# Side-chain swaps in a nanobody against a Microviridae nonstructural protein

The target was a nonstructural protein from Microviridae sp., possibly a single domain of it.

Target sequence: MKYVYSVFDKKAGVYCTPFVSHSDATATRDFRQAVNDPSTQVCKYASDFELFCLGAWDEDVGSLQPTASPVFVVNGMSLQEAS

Starting nanobody, numbered sequentially along the chain: QVQLQESGGGLVQAGGSLRLSCAAAGRTSGIQAVGWFRQAPGKEREFVGTMDLLRGLTYYADSVKGRFIISRDNAKNTVYLQMNSLKPEDTAVYYCAAKVLDEDEDKEERYWGQGTQVTVSS

Structure prediction before any mutation:
């Protein structure tokens, strides 16, 4: 069982290309890495980006089940390390 | 380690209803999903339906969609299969299975219950 996530860009008003992760914890870890990578727009404008869960993926049966609406996980600014 | 116990099986008339229970014990905090499977005599085990425990999303095999409903009681660590409008073709041993994410969150193990017999008479 895995879950589908996306990063919402509040300024552009769009969800980025979705990705699969094992849990909110592992999806957040990947998002944290982007928020703290100076080469990314997510790092430069961290408060504009939010992580959402979009659904569940069951690879055993090939089932993708979306949530009724995207489920908020975390805002990028809260993951940004102090420098 | 997770232990699963099904209950609620039995004999029921066609068109009737039955509710199965899957009670979980042991390291239940790692359970990500509980699924239901069934095996009729002389047939392969087939998927019935699953609930993910993070978001509560359910999905079903086409043969049971609209008739079977999975629900849960988190206080009892129990998942239910409500079977409505039962048909003779639903006769099988029903199994629950739990998918458990390990400590590293990168390996998934599956645990099976012992099974419970459901018989639907015409």
């Amino acid at each position: 069982m895995k879950y589908v996530y996306s990063v919402f860009d509040k300024k552009a008003g769009v969800y980025c290309t979705p990705f699969v992760s094992h849990s909110d914890a592992t999806a957040t870890r990947d998002f944290r890495q982007a928020v703290n990578d100076p080469s990314t727009q997510v790092c430069k404008y961290a408060s504009d980006f939010e992580l959402f869960c979009l659904g569940a993926w069951d690879e055993d049966v090939g089932s993708l089940q979306p949530t009724a609406s995207p489920v908020f996980v975390v805002n990028g600014m809260s993951l940004q390390e102090a420098s | 380690q997770v232990q699963l116990q099904e209950s609620g099986g039995g004999l029921v008339q066609a068109g009737g209803s039955l509710r199965l229970s899957c009670a979980a014990a042991g390291r239940t905090s790692g359970i990500q999903a509980v699924g239901w499977f069934r095996q009729a005599p002389g047939k392969e085990r087939e998927f019935v339906g699953t609930m993910d425990l993070l978001r509560g999303l359910t999905y079903y095999a086409d043969s049971v969609k609209g008739r079977f409903i999975i629900s849960r009681d988190n206080a009892k660590n129990t998942v239910y299969l409500q079977m409505n409008s039962l048909k003779p073709e639903d006769t099988a041993v029903y199994y629950c299975a739990a998918k458990v994410l390990d400590e590293d969150e990168d390996k998934e193990e599956r645990y099976w219950g012992q099974g419970t017999q459901v018989t639907v008479s015409s």

All structures and binding effects described here were computed, not measured.

## Mutant 1: Y59H

In the binder's CDR2, Tyr59 donated a hydrogen bond to target Asp58 and lay against Met1, Val61, Ser63 and Gln65. The swap Y59H was predicted to be neutral, and the parent was kept. Histidine lost the Asp58 bond but hydrogen-bonded to target Ser63 and Gln65, which may have compensated.

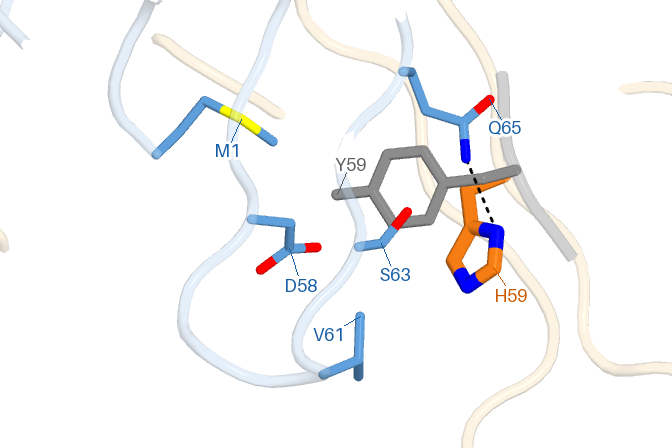
Y59H near target Asp58, Ser63 and Gln65, with the old side chain gray, the new one orange and target residues blue. Throughout, dashed lines are the polar contacts of just the one model drawn; some don't hold up in repeat predictions, and the text doesn't count them.

## Mutant 2: D52N, R55Y, R110H

In CDR2, Asp52 hydrogen-bonded to target Tyr3 and Arg55 formed a salt bridge with target Asp24, while CDR3 Arg110 paired with target Asp60. Together, D52N, R55Y and R110H were expected to reduce affinity sharply. No reliable bound structure emerged. Removing two cations that faced aspartates was a plausible cause, but no single swap could be blamed.

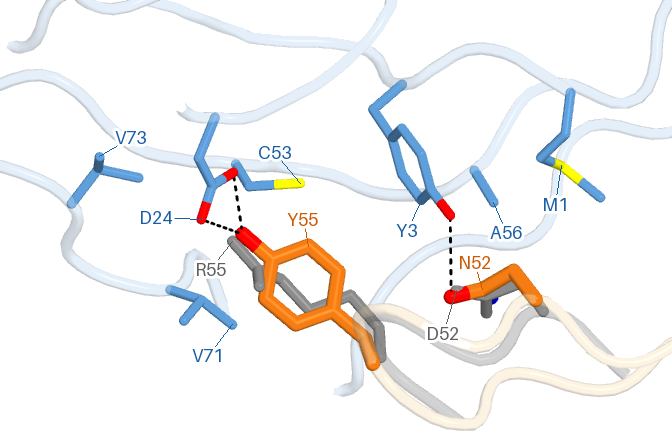
R55Y and D52N with target Met1, Tyr3, Asp24, Cys53 and Ala56.

## Mutant 3: D52E

Besides its hydrogen bond to target Tyr3, binder Asp52 touched Met1 and Ala56. Lengthening it with D52E came out neutral in the prediction, so the parent stayed. Glutamate gave up Ala56 but retained Met1 and the Tyr3 bond, suggesting that either carboxylate could serve here.

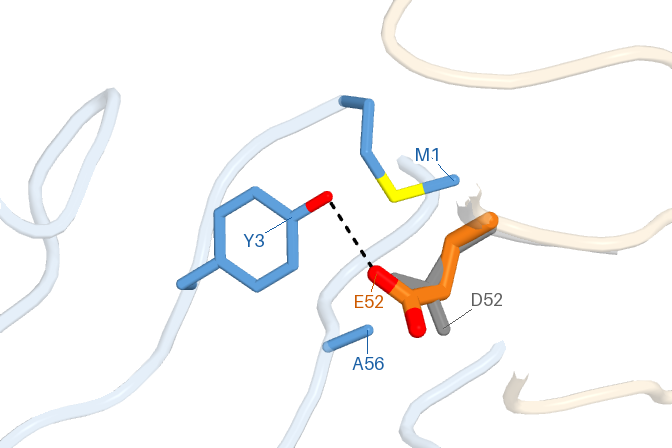
D52E beside target Met1, Tyr3 and Ala56.

## Mutant 4: T50H, Y59N, L101T

Thr50 in CDR2 only grazed target Met1 and Asp58, Tyr59 was bonded to that aspartate, and CDR3 Leu101 rested against target His22. The combination of T50H, Y59N and L101T was predicted to be strongly deleterious. The mutant could not be placed on the target with confidence. Shrinking two contact residues while enlarging a third may have spoiled the fit.

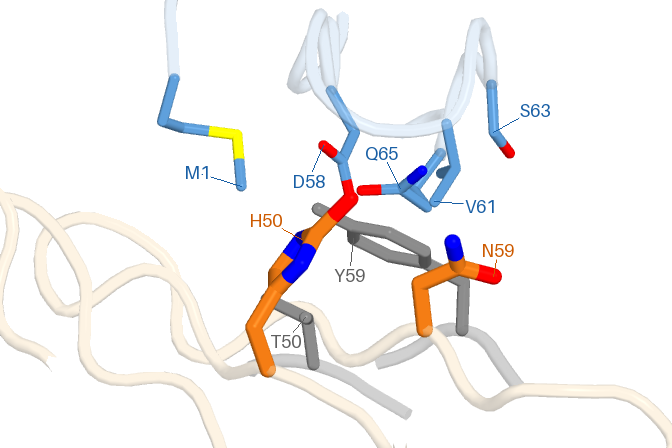
Y59N and T50H near target Met1, Asp58, Val61, Ser63 and Gln65.

## Mutant 5: D52E, L101Y, D106G

This mutant combined D52E, at the hydrogen bond to target Tyr3, with two CDR3 swaps, L101Y and D106G. Leu101 had leaned on target His22, which Asp106 scarcely reached. The set was expected to enhance affinity and became the parent.

Glu52 kept the Tyr3 bond, Tyr101 stayed against His22, and Gly106 made no lasting contact. Elsewhere, binder Gln32 gained a hydrogen bond to the backbone of target Met1, and binder Glu108 gained a salt bridge to target Lys2. Because D52E alone had been neutral, the gain probably involved CDR3, perhaps through a larger contact face or a more flexible loop. Neither CDR3 swap was isolated.

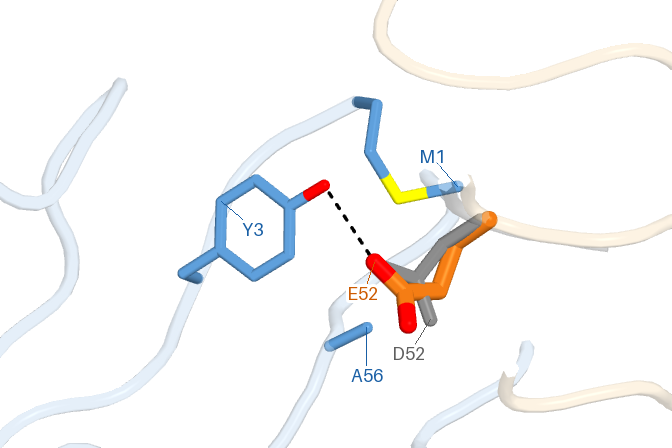
D52E with target Met1, Tyr3 and Ala56.

## Mutant 6: E108F

Glu108 in CDR3 formed a salt bridge with target Lys2 and a hydrogen bond with His22, but also lay near the like-charged target Glu59. A large drop in affinity was predicted for E108F. Phenylalanine still touched Lys2 and His22 but made neither polar bond, and binder Arg110 lost a salt bridge to target Glu59. The polar bonds apparently outweighed any relief from repulsion.

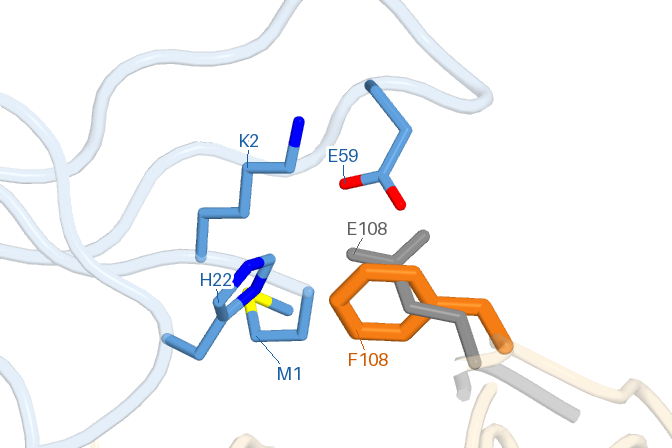
E108F among target Met1, Lys2, His22 and Glu59.

## Mutant 7: Y101F

Binder Tyr101 lay against target His22, and Y101F removed its hydroxyl. The predicted effect was neutral, and tyrosine was retained. Phenylalanine held the His22 contact and also reached target Thr26, implying that the ring did the work and the hydroxyl was dispensable.

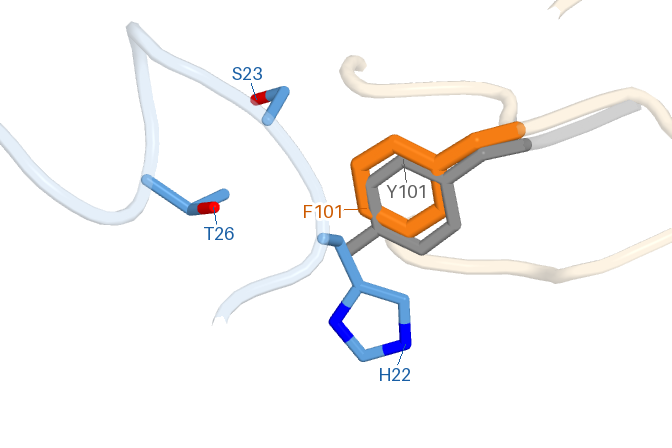
Y101F next to target His22, Ser23 and Thr26.

## Mutant 8: R55K

Arg55 in CDR2 paired with Asp24, in a target helix, and touched the strand residues Cys53 and Val71. R55K was predicted to be beneficial and was carried forward. Lysine preserved the salt bridge and the Cys53 contact, trading Val71 for target Tyr3 and Thr67. Its slimmer side chain may have fitted this spot better while supplying the same charge.

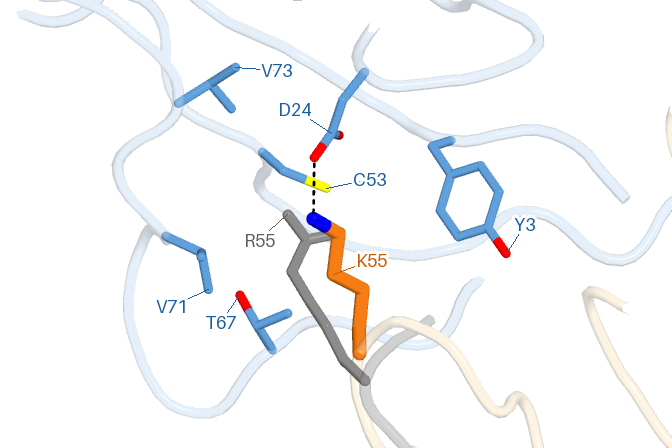
R55K with target Tyr3, Asp24, Cys53, Thr67 and Val71.

## Mutant 9: E52Y

Binder Glu52 touched target Met1 and hydrogen-bonded to Tyr3. The swap E52Y was expected to reduce affinity greatly. Tyrosine reached further, to target Ala56 and Asp58, and exchanged the Tyr3 hydrogen bond for one with Asp58. Meanwhile, binder Tyr59 lost its hold on Asp58, and binder Glu108 lost its bridge to target Lys2. The bulky ring seemed to gain its contacts by disrupting more useful ones.

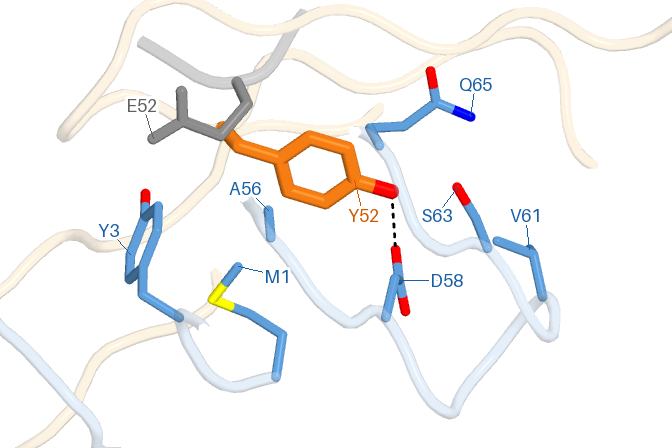
E52Y facing target Met1, Tyr3, Ala56 and Asp58.

## Mutant 10: E108G

E108G removed the CDR3 side chain that bonded to target Lys2 and His22. It was predicted to be deleterious, though less so than phenylalanine. Glycine had no persistent contact with the target. Both swaps pointed to the value of the carboxylate, and the ring may have carried an added steric cost.

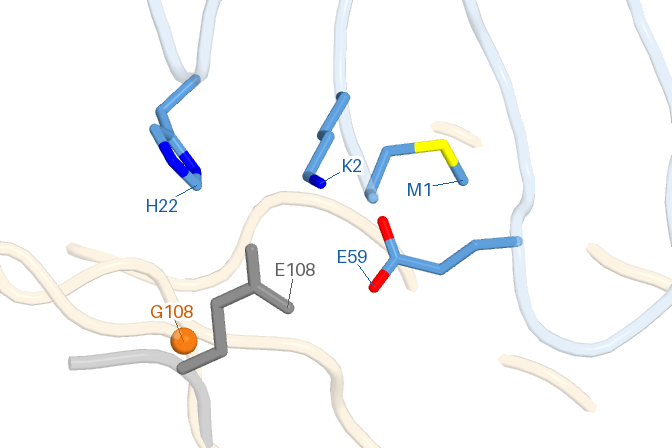
E108G near target Met1, Lys2, His22 and Glu59.

## Mutant 11: L57S

Leu57 in CDR2 rested against target Gln65 and Thr67. With L57S, predicted affinity fell steeply. Serine made no stable contact, and binder Arg110 lost its bridge to target Glu59. A small polar side chain probably could not cover the surface that leucine had shielded from water.

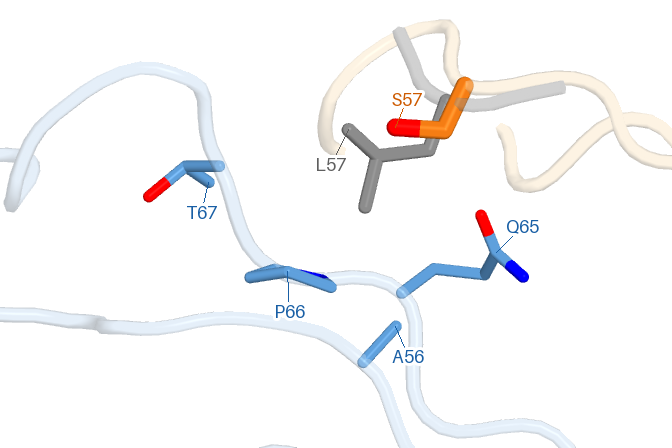
L57S by target Ala56, Gln65, Pro66 and Thr67.

## Mutant 12: L54G, Y59K, E108D

In the parent, CDR2 Leu54 brushed target Tyr3, Tyr59 hydrogen-bonded to target Asp58, and Glu108 engaged target Lys2 and His22. Making L54G, Y59K and E108D together was predicted to be highly deleterious.

Gly54 had no steady partner. Lys59 touched target Ser63 and Gln65 but, despite its charge, did not pair with Asp58. The shorter Asp108 kept the Lys2 bridge and stayed near target Glu59, yet lost His22. These losses may have added up, but their shares could not be separated.

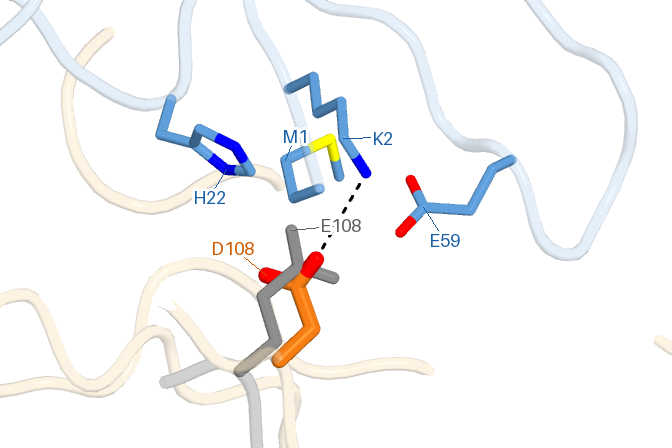
E108D with target Met1, Lys2, His22 and Glu59.

## Mutant 13: L54K

This time binder Leu54, in marginal contact with target Tyr3, was changed alone. L54K was expected to enhance affinity, and this mutant became the parent. Lysine settled against Tyr3, although binder Tyr59 lost target Ser63 and binder Arg110 lost its bridge to target Glu59. The long aliphatic stem may have reached the ring more easily. Positive charge might also have suited this acidic surface, but the lysine formed no salt bridge.

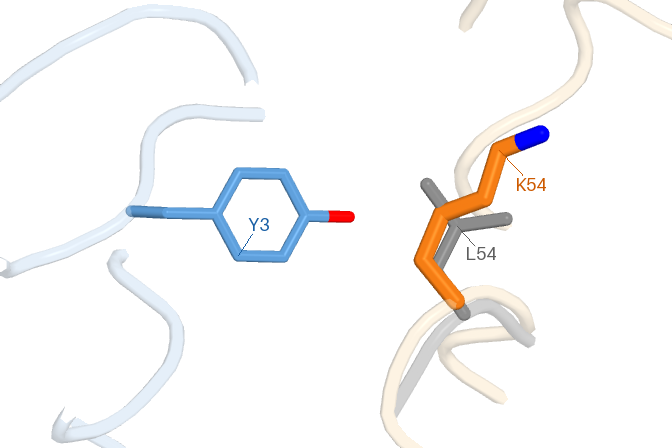
L54K beside target Tyr3.

## Mutant 14: Y101D

In the current parent, CDR3 Tyr101 touched both target His22 and Thr26. The prediction for Y101D was deleterious. Aspartate held neither contact, and binder Gln32 lost its hydrogen bond to the His22 backbone. A short, charged side chain was probably a poor substitute for a broad ring.

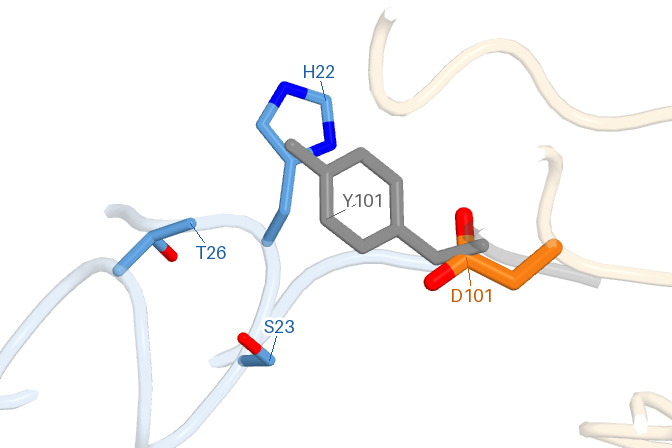
Y101D near target His22, Ser23 and Thr26.

## Mutant 15: L57D

Binder Leu57 now had just one clear partner, target Gln65. L57D was predicted to reduce affinity severely. Aspartate made no lasting contact, and nearby binder Lys55 lost target Tyr3, Cys53 and Asp24, with binder Lys54 taking over the salt bridge. Taken with the serine result, this suggested that leucine's nonpolar bulk helped seat CDR2 and mattered more than its few contacts implied.

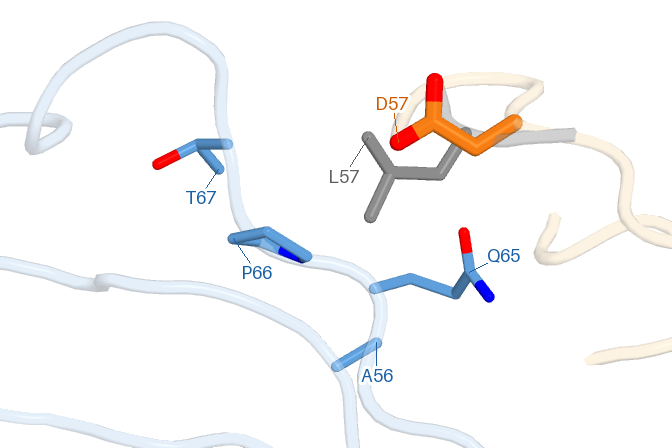
L57D by target Ala56, Gln65, Pro66 and Thr67.

## Mutant 16: A33S, Y59F, K99N

Ala33 in CDR1 lightly touched target Met1, Tyr59 hydrogen-bonded to target Asp58, and CDR3 Lys99 formed salt bridges with both Asp58 and Asp60. The trio A33S, Y59F and K99N was expected to reduce affinity.

Ser33 remained peripheral. Phe59 touched more of the target but could not make the hydrogen bond, and Asn99 lost both bridges. Binder Thr50 picked up a bond to target Asp58, and framework Phe37 and Phe47 met target Asp60. Losing the lysine was a plausible cause, since mutant 1 had tolerated loss of the Tyr59 bond, but K99N was not tested alone.

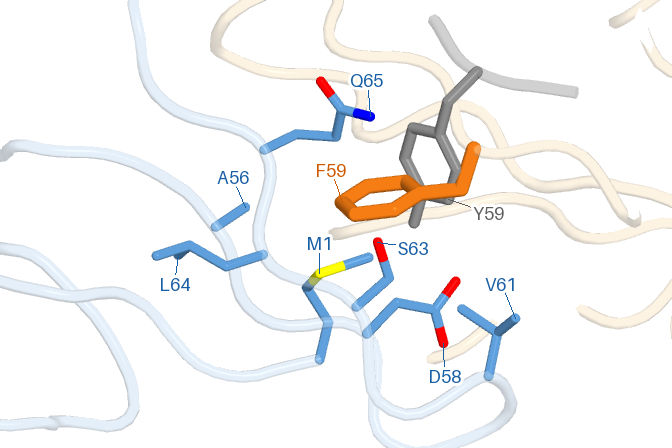
Y59F with target Met1, Ala56, Asp58, Ser63 and Gln65.

## Mutant 17: Y101A

Y101A cut the binder ring lying against target His22 and Thr26 back to a methyl group. It was predicted to be deleterious. Alanine reached neither residue, and binder Gln32 again lost its bond to the His22 backbone. The resemblance to Y101D suggested that the missing ring, more than the added charge, explained both results.

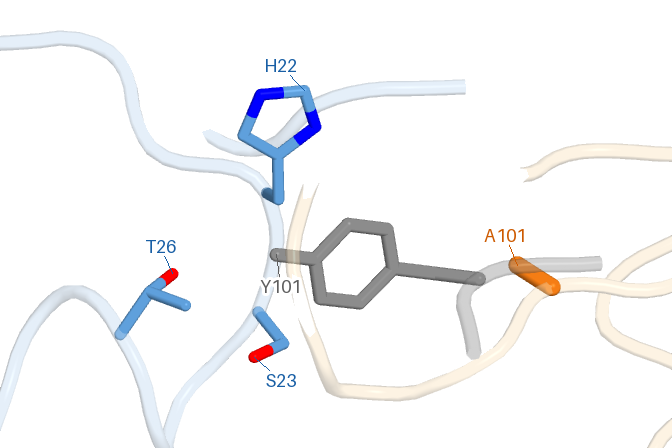
Y101A near target His22, Ser23 and Thr26.

## What the predictions favored for this target

The best design was mutant 13, which carried D52E, L54K, R55K, L101Y and D106G. It was predicted to bind far better than the starting nanobody, with a confidently modelled interface.

Final sequence: QVQLQESGGGLVQAGGSLRLSCAAAGRTSGIQAVGWFRQAPGKEREFVGTMELKKGLTYYADSVKGRFIISRDNAKNTVYLQMNSLKPEDTAVYYCAAKVYDEDEGKEERYWGQGTQVTVSS

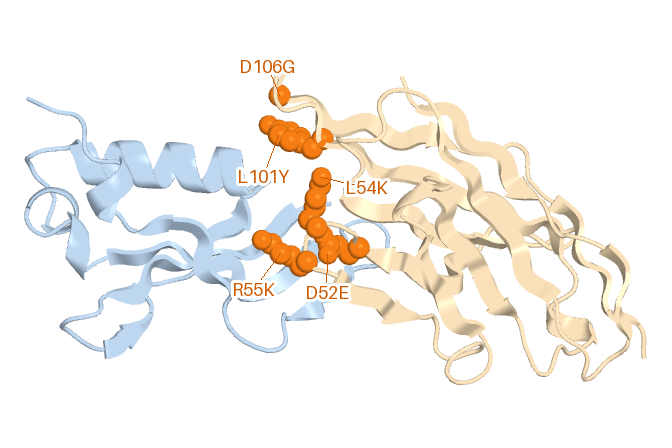
The final complex, with the target pale blue, the binder pale orange and side chains that differ from the start as orange spheres.

In CDR2, the predictions favored lysine at 55, pairing with target Asp24, and lysine at 54, lying against target Tyr3. Position 52 accepted either aspartate or glutamate as a hydrogen-bond partner for Tyr3. Position 57 did best with the nonpolar bulk of leucine beside target Gln65, and position 59 took tyrosine or histidine, each with its own hydrogen bonds.

In CDR3, they favored an aromatic ring at 101 against target His22 and Thr26, and glutamate at 108 to reach both Lys2 and His22. Binder Lys99 and Arg110 matched the target's Asp58 and Asp60 patch and appeared worth keeping, though they were only changed alongside other swaps. Binder Gln32 at the His22 backbone, Phe47 at target Val61 and Glu103 at target Ser23 completed the interface and were never varied.

The changes to avoid, by these predictions, were tyrosine at 52, small polar or acidic residues at 57, small side chains at 101, and loss of the carboxylate at 108.